# Designing a minibinder against a DUF3223 protein

The target is a DUF3223 domain-containing protein from Alphaproteobacteria, or possibly a single domain of it. Its binding site combines a helical surface rich in acidic residues with short strands and nearby loops.

Target sequence: MPMGKARRISLTTRSFAKAGDATAFFTAMLNRYNIGDQVSDQDAEDLLALLERHDEYEEKAAGGILGFEVNKPPADVPQFSKKCFWVLKRNGSRIDFSIGHCLKPKPYD

Starting minibinder, 87 residues long: MSEREELLERMRVMDRMLDEFIRIAREGPLSEEQREAAKILQKRAKGGKLGYMTLLYERSGFADDEEVREVYEKMMRRFEEWYRALQ

The two are predicted to dock like this:
Amino acid sequence: MPMGKARRISLTTRSFAKAGDATAFFTAMLNRYNIGDQVSDQDAEDLLALLERHDEYEEKAAGGILGFEVNKPPADVPQFSKKCFWVLKRNGSRIDFSIGHCLKPKPYD
Amino acid sequence: MSEREELLERMRVMDRMLDEFIRIAREGPLSEEQREAAKILQKRAKGGKLGYMTLLYERSGFADDEEVREVYEKMMRRFEEWYRALQ
């Protein structure tokens, strides 16, 4: 377990004193939605700022982001969670992403 | 909080976050790794986040409100300032 200085997370929309706060914020956001719900425009602002940290952002955003939804995780990925965020693309395709991956340490933290 | 006030607050928060990013870019020093990672984040934010904020502003019903427009235009200039600061 890390002992020492907390890692600050700064998104273009908000900041968090430590990564655990960011995790809690986005987990609480996820839990407000049911499977199949489209994420509000307001929450999408924060999700886009979060997604910009993702190592594979270009793949996740390819073709243009229309919005976000909450749905079941992909069947081919072992997970304990019953739901996760998905990017909705302009062409109708969808791609999942995880909060944890977006919050991995980055040089600009 | 009204829809107008919510939009203004979102833009003002983003403007404050941009102040921090600009300060870091100008005052550094940034390592080569830090600078390159920040440039990647900058490109992503310009292509995605800036476009999304423009849509929210334009669809808000307040695009012709003088105060809202001024805050939006300042935010847009601050994005450009951040871009230049990492050159």

The binder's first helix lies along the target's strand and loop segment from Arg8 to Ser15. Its second helix crosses the target's helical surface around Glu45 and Glu52 and reaches the loop residues Pro107 and Tyr108. All structures here are computed, and every effect on binding comes from a calculation rather than a measurement. Each round makes one or more swaps in the best binder so far, called the template, and is compared with it.

Round 1. Ala38Ile/Leu50Val makes the modelled interaction much stronger, and both swaps enter the template. On the binder's second helix, Ala38 only grazes target Tyr108, whereas the larger isoleucine rests against it. Binder position 50 has no lasting contact before or after. Elsewhere, binder Arg10 gains a salt bridge to target Asp46, and binder Met14 meets target Thr13. Better hydrophobic packing on the tyrosine is a plausible reason for the gain, though neither swap is tested alone.

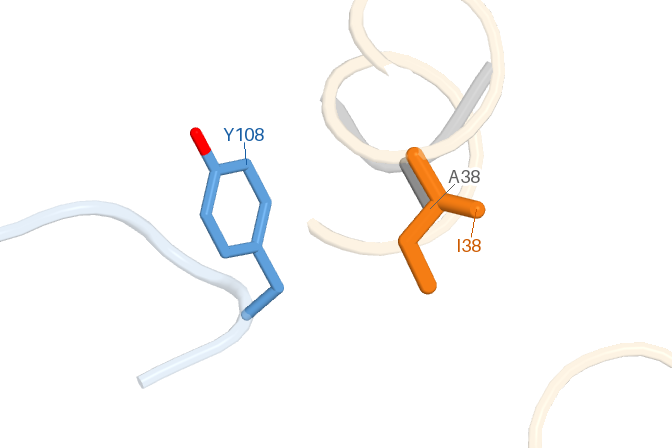
Ala38Ile beside target Tyr108, with the old side chain in gray, the new one in orange and the target in blue. The close-ups each come from a single predicted structure, whose polar contacts are dashed; only those that persist from model to model count as bonds in the text.

Round 2. Glu6Lys/Ala45Tyr is predicted to impair binding, so the template stands. Binder position 6, on the first helix, just brushes target Gln42 with either charge. On the second helix, Ala45 scarcely reaches target Glu52, while tyrosine presses against both that residue and target Thr12. Despite the added contact, binder Arg10 loses its salt bridge to target Asp46. The ring may be too bulky here, but the charge reversal could also contribute.

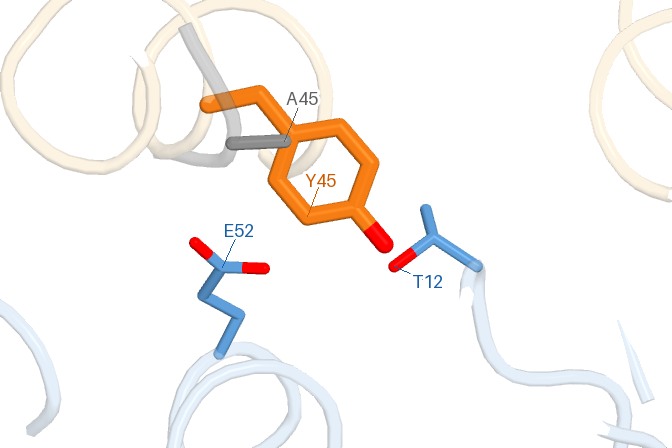
Ala45Tyr with target Thr12 and Glu52.

Round 3. With Met53Arg, the modelled interface deteriorates sharply, and methionine stays. Met53, on the binder's second helix, lies against target Glu45. Arginine might seem a natural partner for that acid, yet the variant cannot be placed reliably on the target. There are no new contacts to interpret, though the result suggests that a nearby opposite charge is not enough to make a side chain fit.

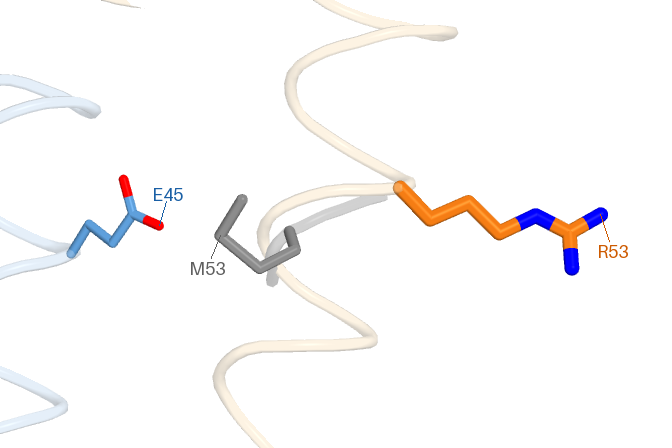
Met53Arg overlaid on the template's pose, next to target Glu45.

Round 4. Glu6Asp/Val13Leu sends computed binding far down, and neither swap is kept. Both are conservative changes on the binder's first helix. Asp6 remains at the fringe of target Gln42, and Leu13 keeps valine's faint touch on target Thr13 but not on Arg14. Binder Arg10 also parts from target Asp46, and binder Met14 from target Thr13. The helix may sit differently, but the marginal contacts of the swapped residues do not explain so large a loss.

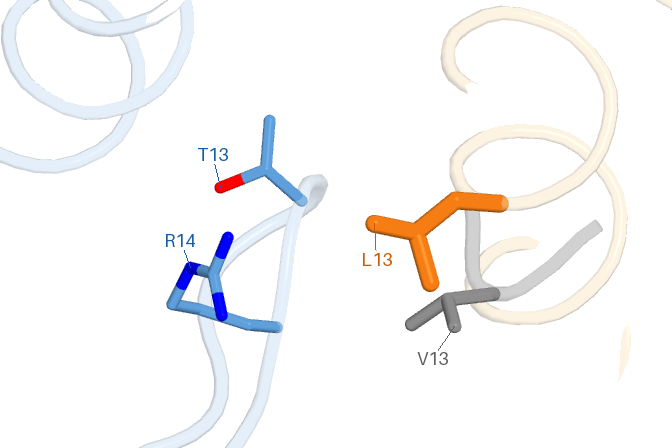
Val13Leu near target Thr13 and Arg14.

Round 5. After Met17Trp, the modelled interaction gets much weaker, leaving the template as it is. Met17, on the binder's first helix, spreads across target Ser10, Thr12, Arg14 and Ser15. Tryptophan trades Ser10 for target Thr13 and hydrogen bonds to its backbone. Meanwhile, binder Met14 loses that threonine and binder Arg10 loses target Asp46. Flexible methionine probably follows this surface in a way that a large, rigid ring cannot without disturbing its neighbours.

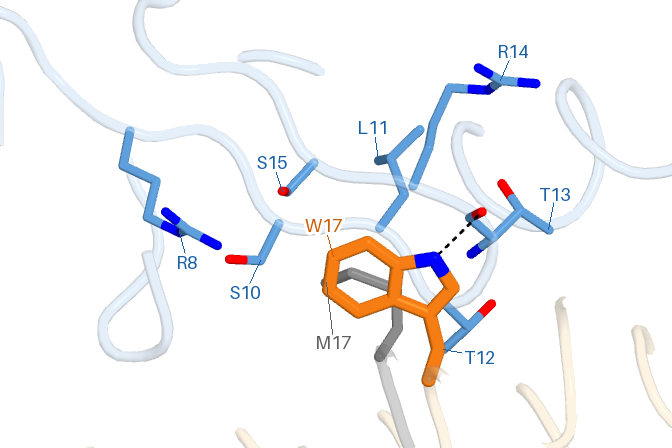
Met17Trp against the target segment from Arg8 to Ser15.

Round 6. Met14Asn leaves computed binding essentially unchanged, and the template retains methionine. Either side chain at this first-helix position rests on target Thr13. Binder Leu56 picks up target Gln42, while binder Lys49 drops its hydrogen bond to target Thr12. Position 14 apparently does not require a long hydrophobic side chain, since a smaller, neutral polar one serves about as well.

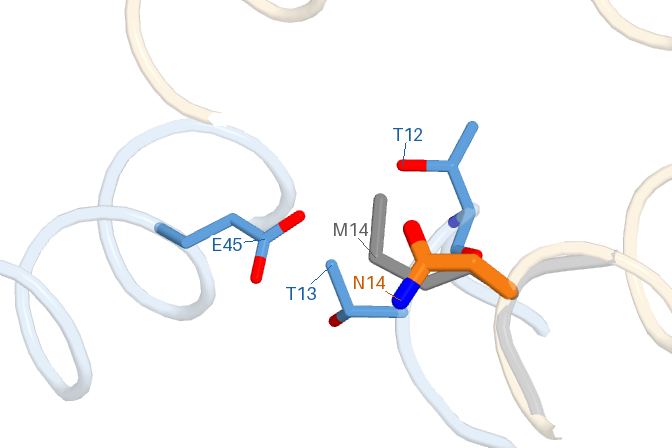
Met14Asn with target Thr12, Thr13 and Glu45.

Round 7. Arg44Tyr is predicted to impair binding severely and is set aside. From the binder's second helix, Arg44 hydrogen bonds to the backbone of target Glu52 and His54, leans on target Glu52 and Tyr57, and forms a salt bridge with target Glu58. The tyrosine variant has no dependable bound arrangement. A likely reason is that tyrosine supplies neither arginine's positive charge nor its fan of hydrogen bond donors.

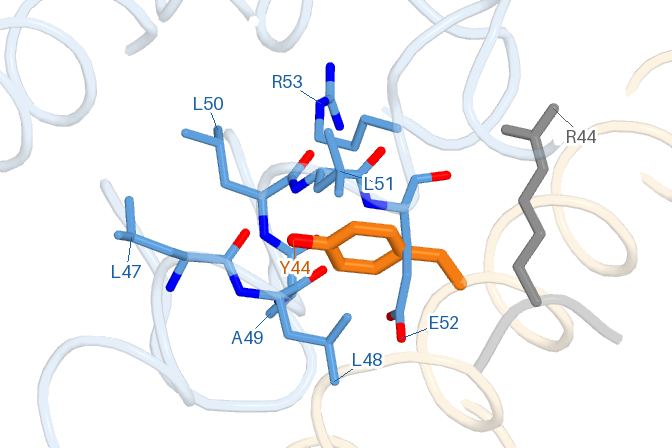
Arg44Tyr superimposed on the template's pose, with target residues Leu47 through Arg53.

Round 8. With Met53Tyr, computed binding goes down, so Met53 remains. The tyrosine preserves packing against target Glu45 and adds a hydrogen bond to it. On the binder's first helix, however, Arg10, Met14 and Met17 lose their respective contacts with target Asp46, Thr13 and Thr12. Accommodating the ring may shift the binder enough to outweigh the local gain.

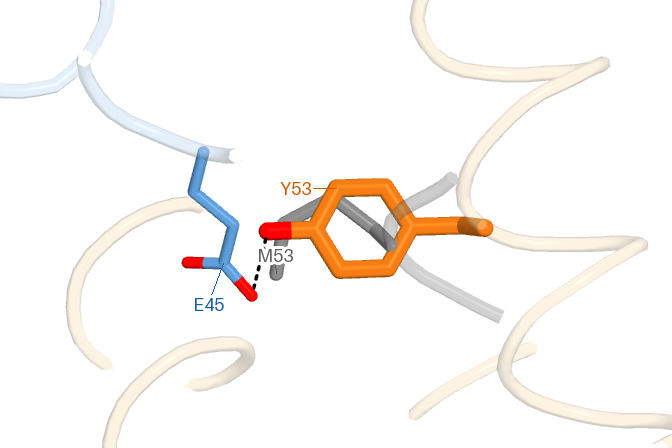
Met53Tyr beside target Glu45.

Round 9. Ala45Met/Arg59Glu weakens the modelled interaction and is not carried forward. Both swaps lie on the binder's second helix. Met45 reaches target Thr12 and Glu52, much as tyrosine does in round 2. Arg59 forms a salt bridge with target Asp41, whereas glutamate, now of like charge, finds no stable partner. Binder Arg10 again loses target Asp46. Crowding at position 45, the charge reversal or both could be responsible.

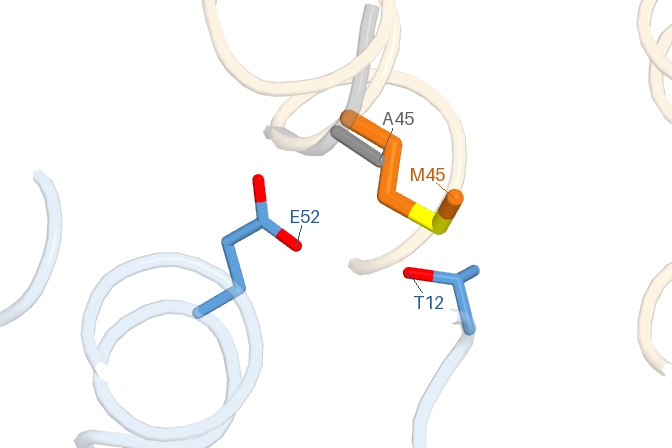
Ala45Met with target Thr12 and Glu52.

Round 10. Ala45Lys causes the modelled interface to deteriorate greatly, and alanine is retained. Binder Ala45 sits just within reach of target Glu52, so lysine could in principle form a salt bridge, but the prediction yields no trustworthy complex. Taken with the tyrosine and methionine variants, this single swap suggests that position 45 has little room for a large side chain, whatever its chemistry.

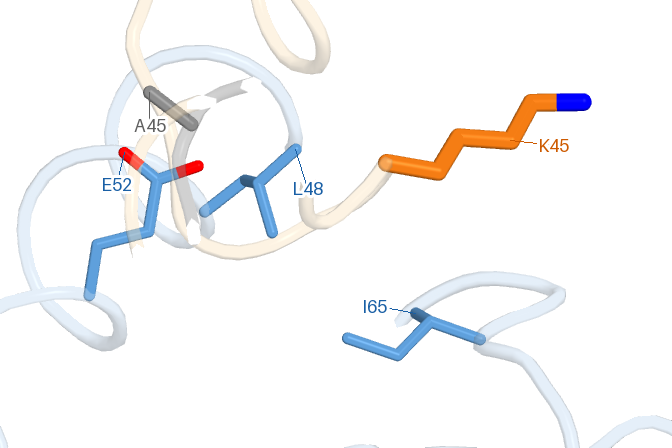
Ala45Lys placed on the template's pose, with target Leu48, Glu52 and Ile65.

Round 11. With Gln34Met, computed binding goes down steeply, and the template is unchanged. Gln34, early in the binder's second helix, sits against target Pro107 and hydrogen bonds to its backbone. Methionine keeps the packing and extends it to target Tyr108, but its side chain cannot donate that bond. The polar link therefore seems worth more than extra hydrophobic contact with this loop.

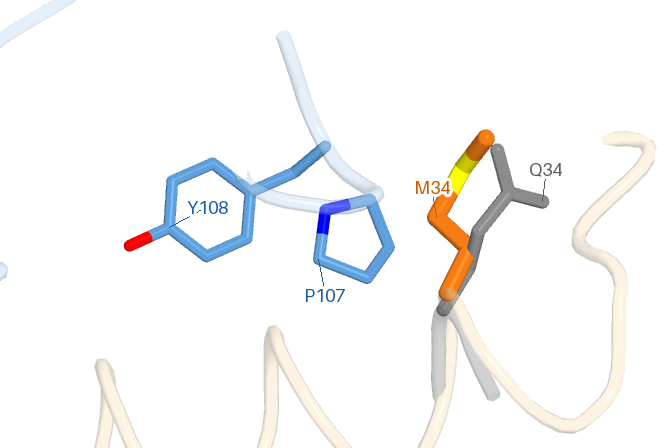
Gln34Met beside target Pro107 and Tyr108.

Round 12. Arg44Leu/Tyr52Ala makes the modelled interaction far weaker, and both swaps are dropped. Leucine cannot reproduce the polar network of binder Arg44. Alanine removes the ring of binder Tyr52, which covers Ala44, Glu45 and Leu48 on the target's helical surface. The variant's placement is uncertain and the two effects cannot be separated, although round 7 shows that replacing the arginine alone can be very costly.

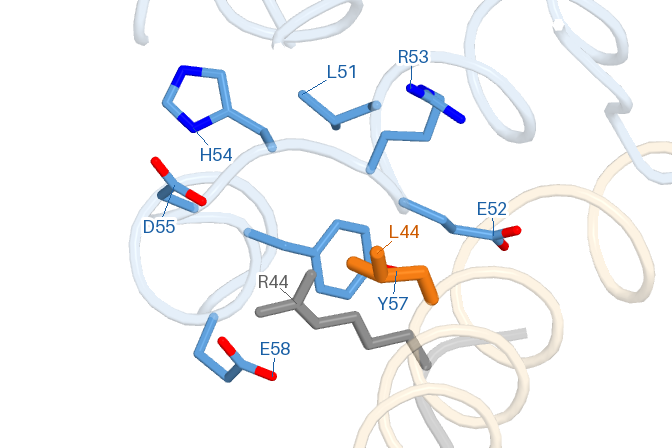
Arg44Leu overlaid on the template's pose, among target residues including Glu52, His54, Tyr57 and Glu58.

Round 13. Glu6Leu/Val13Trp is predicted to impair binding heavily, so the template holds. Binder Leu6, like glutamate, only skims target Gln42. Binder Trp13 turns valine's light touch on target Thr13 and Arg14 into fuller packing. These contacts do not account for the loss. As in round 4, positions 6 and 13 change together, so the cost cannot be assigned to either.

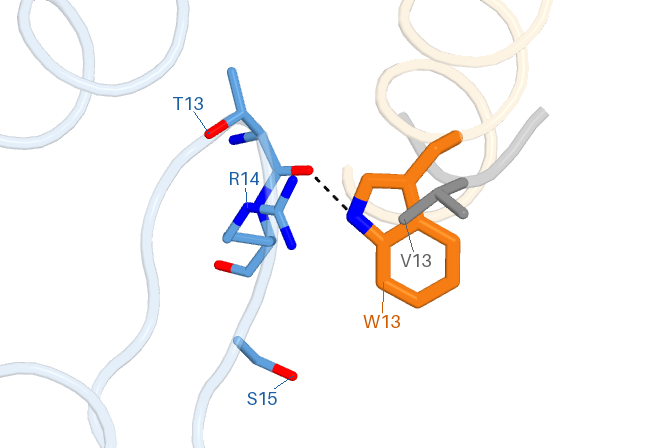
Val13Trp with target Thr13, Arg14 and Ser15.

Round 14. Under Met14Lys/Gln34Val, the modelled interface deteriorates drastically, and neither swap survives. In the template, binder Met14 rests on target Thr13 and binder Gln34 bonds to the backbone of target Pro107. The variant has no convincing docked structure. Valine cannot make glutamine's hydrogen bond, which fits round 11, and a positive charge at position 14 may be less welcome than neutral asparagine.

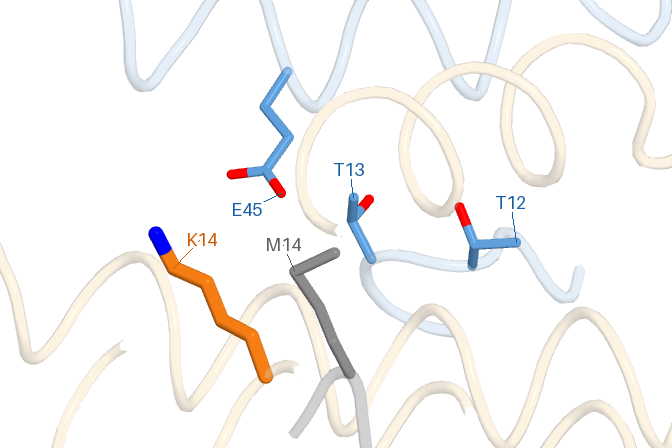
Met14Lys superimposed on the template's pose, near target Thr12, Thr13 and Glu45.

Round 15. Lys49Ser is predicted to improve binding, and this variant becomes the template. Lys49, on the binder's second helix, hydrogen bonds to target Thr12. Serine keeps that link, bonds to target Glu52 through both side chain and backbone, and nestles against target Leu48 and Ala49. Binder Glu20 also gains a hydrogen bond to target Ser10, although binder Arg59 loses its salt bridge to target Asp41. The short polar side chain probably lets the surfaces fit together more closely.

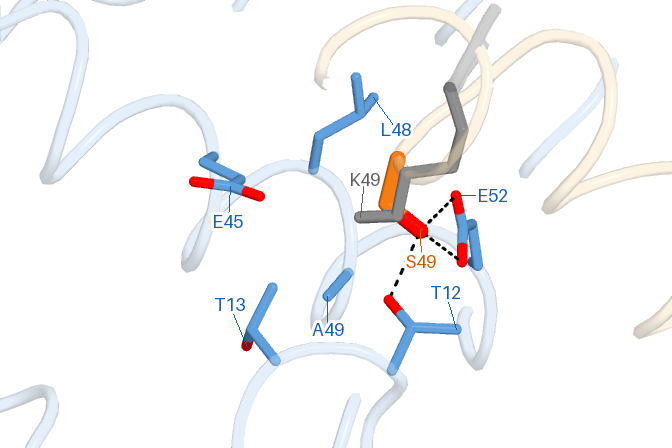
Lys49Ser among target residues including Thr12, Leu48, Ala49 and Glu52.

Round 16. Arg10Val/Arg44Met drives computed binding far down and is not adopted. In the template, binder Arg10 forms salt bridges with target Glu45 and Asp46 and hydrogen bonds to the backbone of target Gln42. Binder Arg44 holds its network around target Glu52 and Glu58. With both replaced, no reliable complex emerges. Hydrophobic side chains presumably cannot stand in for these polar links, though the share due to position 10 is unknown.

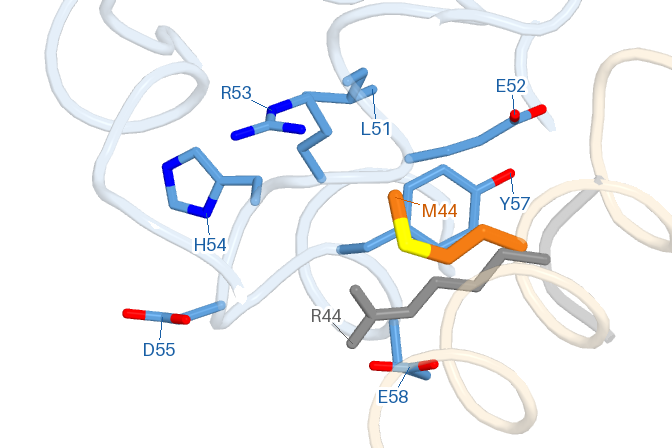
Arg44Met placed on the template's pose, with target residues including Glu52, His54, Tyr57 and Glu58.

The best design overall is that of round 15, carrying Ala38Ile/Lys49Ser/Leu50Val. Its modelled interaction is much stronger than that of the starting design, and its interface is predicted with confidence.

Final sequence: MSEREELLERMRVMDRMLDEFIRIAREGPLSEEQREAIKILQKRAKGGSVGYMTLLYERSGFADDEEVREVYEKMMRRFEEWYRALQ

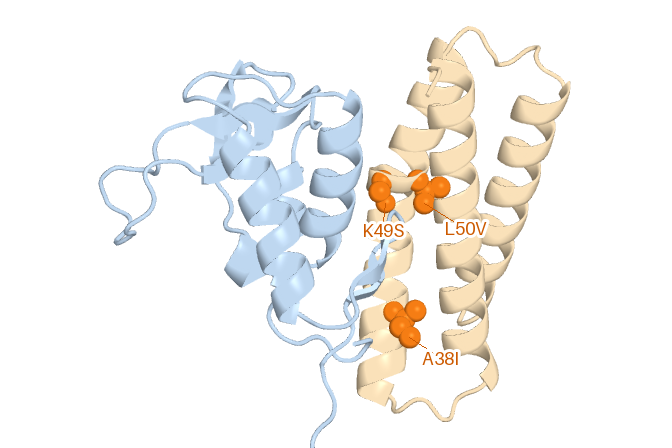
The final complex, with the target in pale blue, the binder in pale orange and side chains that differ from the start as orange spheres.

For this target, the predictions favor arginines placed where they can reach both acidic side chains and backbone. Binder Arg44 is the clearest case. Binder Arg10 appears to play a similar part, since many weaker variants lose its salt bridge to target Asp46. At the target's Pro107 and Tyr108, they favor a hydrogen bond donor such as binder Gln34, alongside hydrophobic Ala37, Ile38 and Leu41, although Ile38 is tested only together with Val50.

Elsewhere on the binder, the predictions favor a small polar serine at 49, a small residue at 45, and flexible methionines at 17 and 53. Phe21 and Tyr52 supply aromatic packing in the model, and position 14 accepts methionine or asparagine. The changes to avoid are large rings at 17 and 53, bulk at 45, joint replacement of Glu6 and Val13, and positive charges added at 45 or 53 simply because a target acid lies nearby.